The target was the mannitol-specific phosphotransferase enzyme IIA component from Sporomusaceae.

Target sequence: MRFDRNLVFIKSDLRSRDEIVEFLGRQLVAAGAVQPDYITAMHKREQDTGTYITEGVAIPHGTEESRSLVNKTAIAIVKIPGGIEWIDGKKVYLAFGIAGNNDEHVALLGGLAGLLMDAGQKEQLMAAGSEEELFTYLEENIT

Starting binder sequence: QKKKLKEMAKLAFKFAFTLFGEDNEEEMELFLDEFIKKNNMSPEDAKEMKRVFRELYEEEKKKR

The two are predicted to dock like this:
């Protein structure tokens, strides 16, 4: 199992980039993936150059110095149906909070990048109507 | 075909550079190798992908 069913969320009550980053960090802490100070590192990393990577998508994560705060690899995923302004008027609808320690996690992230670059698969992620649908699509389409 | 491959390389690079930065070249290379492998690229497409990725990496270093 490469994704955790308990780390996939659809949230319509998050109101800002900072709330999304905080939410994702708190989920990573609750899963035992990161120590609490990783949350602070995620905010610091976002303030540096940001983690917006493509239309509708951001990949919040900690600073390089915070790698020692990661206990195990994990990806916390939140879909925001109405979108949230992230940078320069650009919205994010799907954010991946990332904690990684090893080469297997790097491989998973390469697969995720491949999925996000396929317009049809990205559209399917954006159209998912439930957390279970979102989880299942990710699990079945990253091989 | 070449246009799609170039757009794939740009996204892969943006993703990798956002995660790893210029100080983690080995992780960026591993990411790209796994991206290529999971997308079942032909040897020719893989070679072009790596070429474009390297160009983008060198361009980003010059902005420093």
């Amino acid at each position: 199992m490469r994704f955790d069913r308990n780390l996939v969320f659809i949230k319509s009550d998050l109101r800002s980039r900072d709330e999304i980053v905080e939410f994702l960090g708190r989920q990573l802490v609750a899963a035992g993936a990161v120590q609490p100070d990783y949350i602070t590192a995620m905010h610091k990393r976002e303030q540096d150059t940001g983690t917006y990577i493509t239309e509708g998508v951001a990949i919040p994560h900690g600073t390089e110095e915070s790698r020692s705060l990661v206990n195990k690899t994990a990806i916390a995923i939140v879909k925001i149906p109405g979108g949230i302004e992230w940078i320069d008027g650009k919205k994010v609808y799907l954010a991946f909070g990332i904690a990684g320690n090893n080469d297997e996690h790097v491989a998973l992230l390469g697969g995720l990048a491949g999925l996000l670059m396929d317009a049809g698969q990205k559209e399917q992620l954006m159209a998912a109507g439930s957390e279970e649908e979102l989880f299942t699509y990710l699990e079945e389409n990253i091989t | 075909q070449k246009k799609k491959l170039k757009e794939m390389a740009k996204l892969a690079f943006k993703f990798a550079f956002t995660l790893f930065g210029e100080d983690n070249e080995e992780e960026m290379e591993l990411f790209l190798d796994e991206f290529i492998k999971k997308n079942n690229m032909s040897p020719e497409d893989a070679k072009e992908m790596k070429r474009v990725f390297r160009e983008l990496y060198e361009e980003e270093k010059k902005k420093r």

All structures were computer models, and all binding effects were predicted by scoring them, not measured.

## Design 1: M8L

The mutation M8L, in the binder's first helix, scored level with the starting sequence and was not kept. Leucine lay against target M117 as methionine had, suggesting that either hydrophobic side chain could serve.

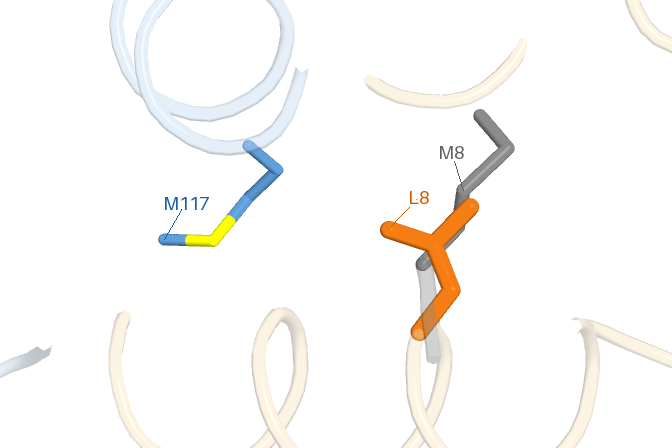
M8L beside target M117, with the old side chain in gray, the new one in orange and the target residue in blue. Dashes in these pictures mark polar contacts in a single prediction; the text counts only contacts that most of the models share.

## Design 2: F35H

F35H, in the second helix, underperformed the starting sequence in silico and was dropped. Phenylalanine had covered target A113 and G114, whereas histidine touched target M117 instead. Such small residues leave a flat patch on a helix, which probably suited the more hydrophobic ring.

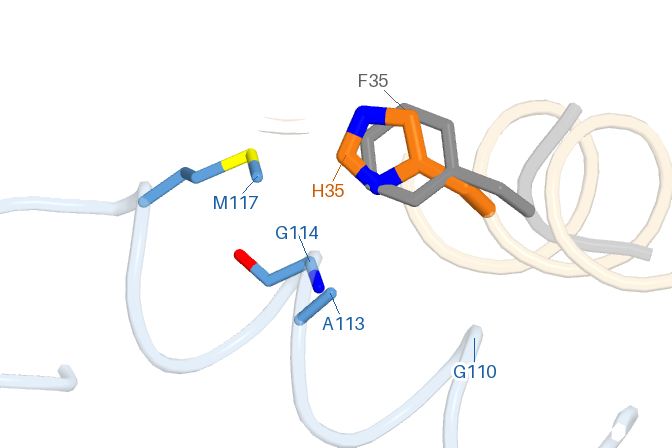
F35H with target G110, A113, G114 and M117.

## Design 3: T18L

With T18L in the first helix, predicted binding was about the same, and threonine stayed. Both residues rested on target T51, I53 and I59. The hydrogen bonds to target R45 and H61 came from the binder's backbone and survived the swap.

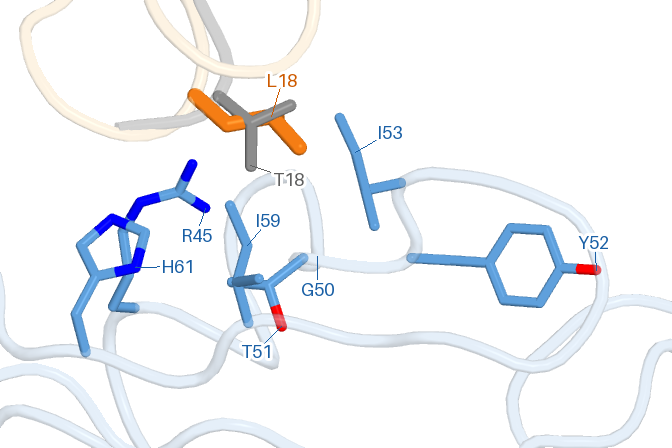
T18L among target R45, T51, I53, I59 and H61.

## Design 4: K3E and N24S

Pairing K3E in the first helix with N24S in the following loop made no real difference to the score, and neither was kept. Position 3 had no steady contact in either form. Serine lost the hydrogen bond from N24 to target E64 and only grazed target R67, whose salt bridge with binder E27 also disappeared. These polar links seemed dispensable.

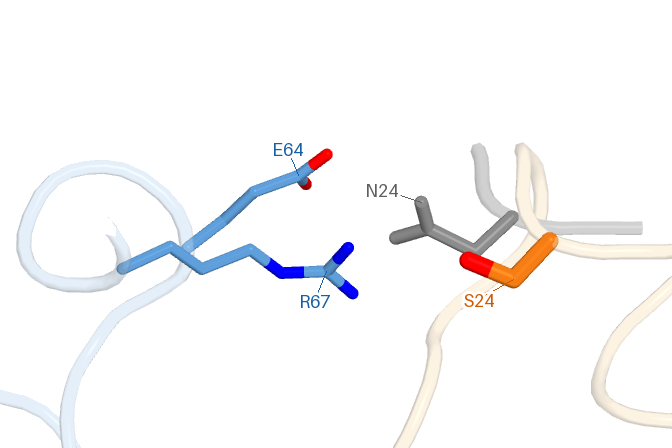
N24S near target E64 and R67.

## Design 5: K38Q

K38Q, in the second helix, outperformed the starting sequence in silico and became the parent sequence. Lysine had leaned on target G111 and T143. Glutamine fitted against target G111, G114 and L115, and hydrogen-bonded to target Q121, T143 and the backbone of N141 and T143.

An amide can both donate and accept hydrogen bonds, while lysine's amine only donates, which may explain the gain. Nearby, binder E34 and N39 gained contacts with target G110 and G114, respectively, although binder N24 lost its bond to target E64.

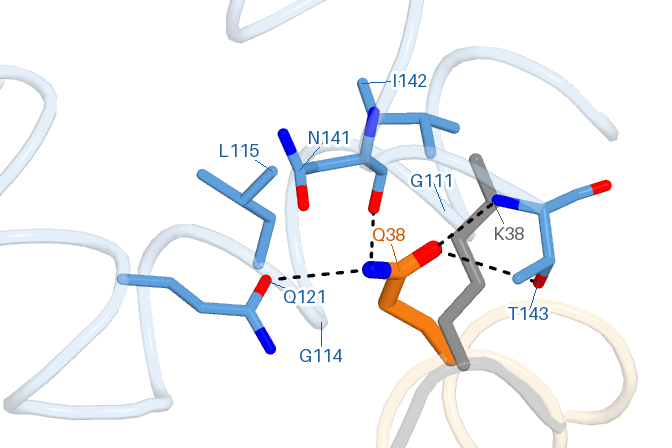
K38Q, with the old binder laid onto the new pose, among target G111, G114, L115, Q121, N141 and T143.

## Design 6: N24G

Predicted binding was stronger with the loop mutation N24G, which joined the parent sequence. Asparagine had only brushed target R67, and glycine made no steady contact. Binder E27 lost a hydrogen bond to target N101, and binder D23 approached the like-charged target E64. The contacts did not explain the gain; glycine may have eased the loop's turn.

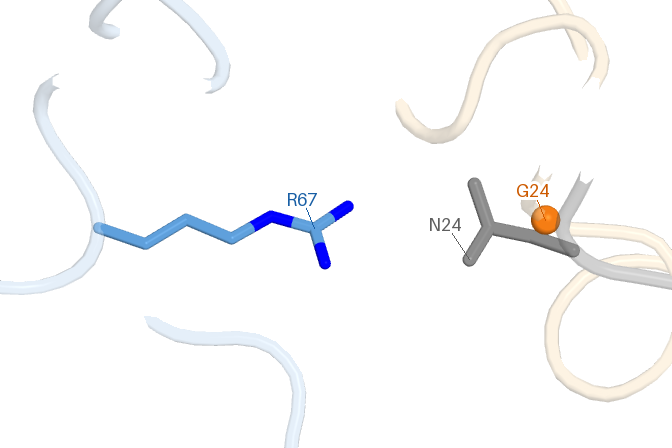
N24G near target R67.

## Design 7: E27K

The second-helix charge reversal E27K scored on a par with the parent sequence and was set aside. Lysine retained glutamate's contact with target V106, adding a salt bridge to target D103 and a hydrogen bond to the backbone of target N101. The cost of taking polar groups out of water may have offset these additions.

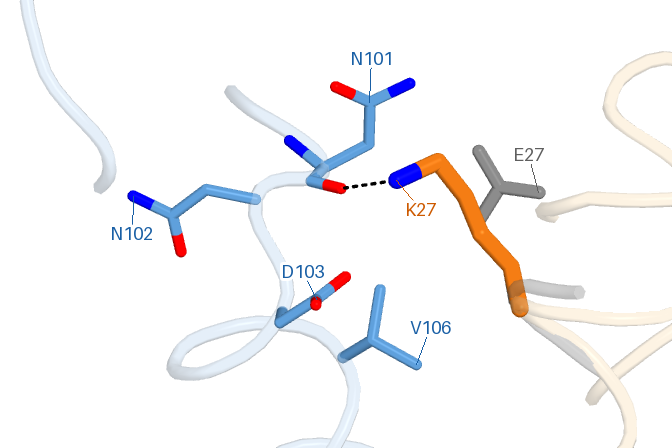
E27K with target N101, N102, D103 and V106.

## Design 8: L30I and N39L

The second-helix pair L30I and N39L was superior by the score, and both entered the parent sequence. Isoleucine touched target D103, V106 and A107, just as L30 had. L39 gave up asparagine's hydrogen bond to the backbone of target G114, but stayed against that residue and reached target D118.

Elsewhere, binder K14 gained a hydrogen bond to the backbone of target I53, while binder M8 and L11 lost some packing. Because the mutations came together, neither could be credited alone.

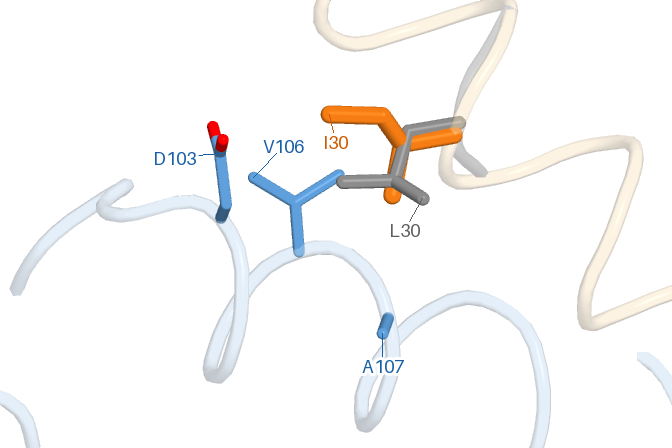
L30I with target D103, V106 and A107.

## Design 9: F20Y and D23R

Combining F20Y in the first helix with D23R in the loop gave weaker predicted binding, so both were discarded. Tyrosine met target V106 as phenylalanine had. Arginine removed the like-charge pairing with target E64 but scarcely touched it. These contacts offered no clear reason for the loss, and either mutation could have caused it.

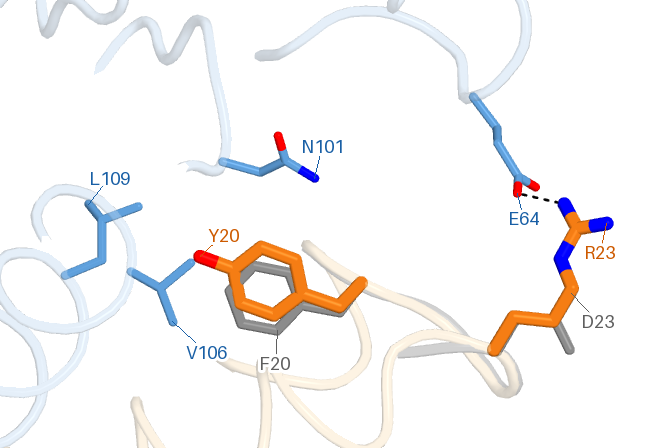
F20Y and D23R with target E64, N101, V106 and L109.

## Design 10: E34A

E34A, in the second helix, matched the parent sequence in silico and was not adopted. Alanine preserved the contacts with target A107 and G110, so glutamate's carboxylate apparently added little.

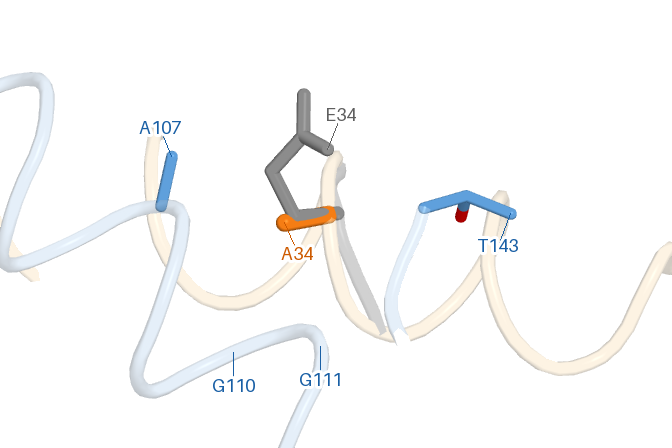
E34A with target A107, G110, G111 and T143.

## Design 11: T18S

T18S left the score essentially unchanged, and threonine again stayed. The smaller serine lost the packing against target T51, I53 and I59, but kept the backbone hydrogen bonds to target R45 and H61 and added a side-chain bond to R45. Threonine, leucine and serine all shared those backbone bonds, a likely reason for the tolerance here.

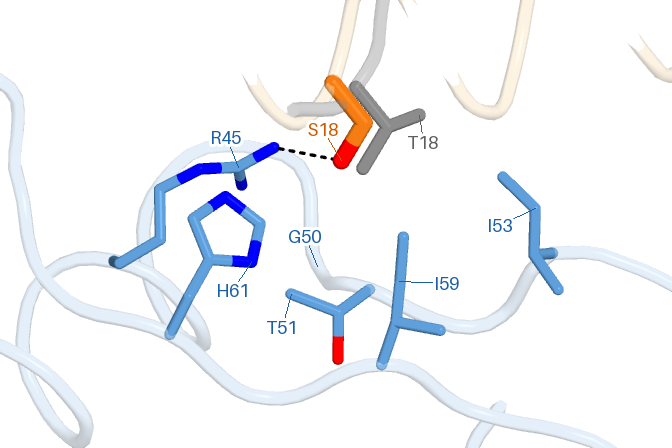
T18S among target R45, T51, I53, I59 and H61.

## Design 12: F35H and Q38L

The design carrying F35H and Q38L scored far below the parent sequence and was rejected. Histidine kept the contacts with target A113, G114 and M117, and even bonded to the G114 backbone. Leucine still lay on target G111, G114 and L115, but lost target I142 and all of glutamine's hydrogen bonds.

Losing that polar network probably hurt. However, F35H had already underperformed alone, so the drop could not be assigned wholly to Q38L.

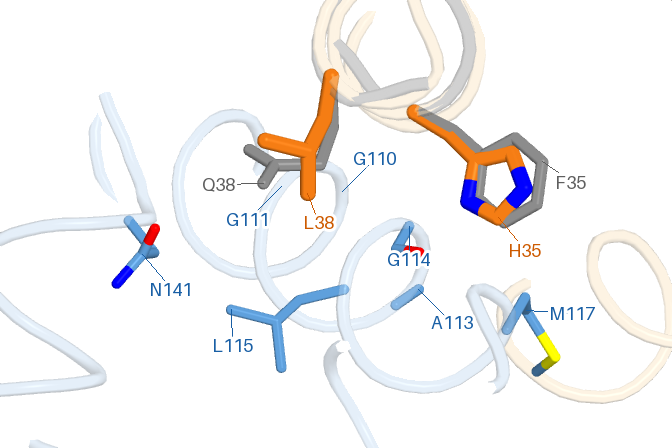
F35H and Q38L with target G111, A113, G114, L115, M117 and N141.

## Design 13: L39A

Predicted binding held steady with L39A, which was not carried forward. Alanine lost leucine's contacts with target G114 and D118, so these seemed to matter little. The gain in design 8 may instead have come from L30I or from removing asparagine.

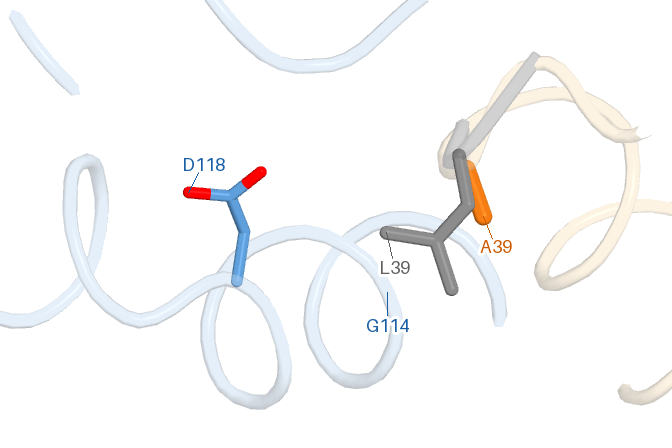
L39A near target G114 and D118.

## Design 14: L11Q and K50R

Together, L11Q in the first helix and K50R in the third were comparable to the parent sequence by the score, and neither was retained. Glutamine took over leucine's contact with target M117, while neither residue at position 50 steadily engaged the target. Binder K14 lost its bonds to the backbone of target Y52 and I53 without an evident penalty.

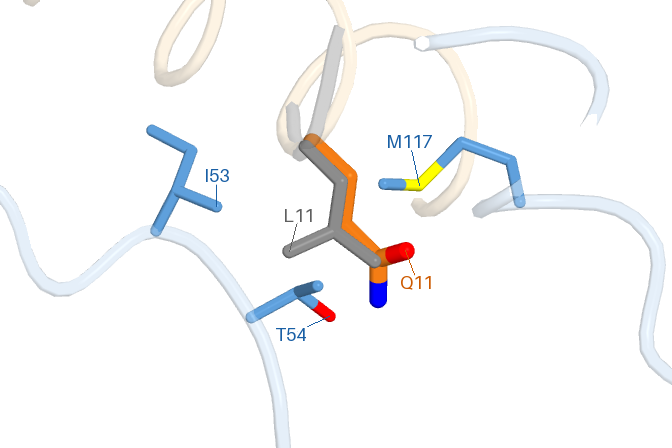
L11Q with target I53, T54 and M117.

## Design 15: L11E

L11E performed much like the parent sequence in silico, so leucine remained. Glutamate kept the contact with target M117 and added a hydrogen bond to target T54. Nonpolar, polar and charged residues had all been tolerated here, suggesting a partly exposed site.

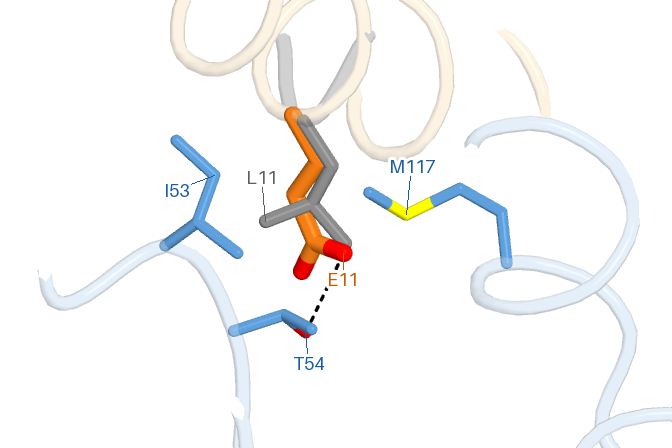
L11E with target I53, T54 and M117.

## Design 16: G24H and E34A

G24H combined with E34A brought no clear change in predicted binding, and the parent sequence stood. Unlike glycine, histidine hydrogen-bonded to target E64 and R67, while alanine again stayed against target A107 and G110. Since E34A alone had been neutral, the new loop bonds appeared to offer no net benefit.

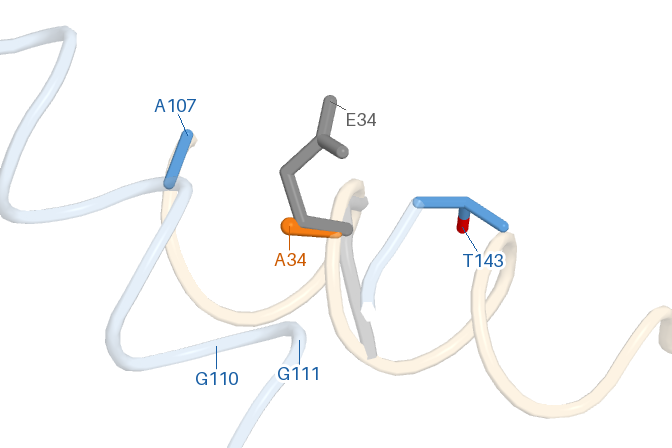
E34A beside target A107, G110, G111 and T143.

## Design 17: E34L

E34L scored about even with the parent sequence and was not kept. Leucine contacted target A107 and G110 as glutamate had, and binder K37 gained a contact with target T143. Extra hydrophobic bulk seemed to find little more to cover.

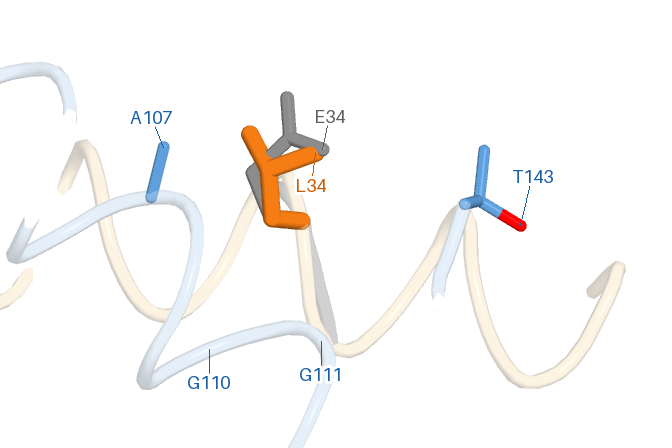
E34L with target A107, G110, G111 and T143.

## The final design

Design 8 was the best overall. It carried K38Q, N24G, L30I and N39L, had a confidently predicted interface, and scored far above the starting sequence.

Final binder sequence: QKKKLKEMAKLAFKFAFTLFGEDGEEEMEIFLDEFIKQLNMSPEDAKEMKRVFRELYEEEKKKR

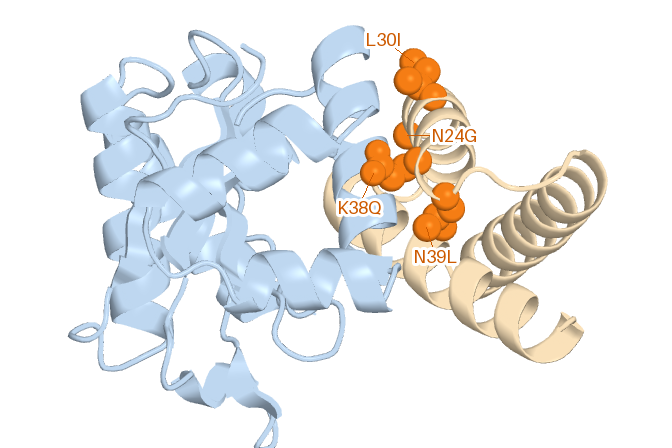
The final complex, with the target in pale blue, the binder in pale orange and the mutations N24G, L30I, K38Q and N39L as orange spheres.

## What the predictions favored

The favored binder laid two helices across a largely nonpolar surface. Binder F15 and L19 covered the region around target I53, I59, I98 and L109, while binder F20, I30, F31 and F35 lined the target helix from V106 to M117. F15, L19 and F31 were never mutated, so the case for large hydrophobic residues there rested on modelled contacts alone.

The clearest predicted preferences in the binder were phenylalanine at 35, glutamine at 38 to bond with target Q121, N141 and T143, and glycine at loop position 24. Position 18 bonded to target R45 and H61 through its backbone and accepted varied side chains. Isoleucine at 30 was favored together with leucine or alanine at 39, while positions 8, 11, 27 and 34 tolerated the substitutions tried.

The predictions argued against F35H, especially with Q38L, and against F20Y combined with D23R. Extra polar contacts from positions 11, 24 and 27 brought no predicted gain.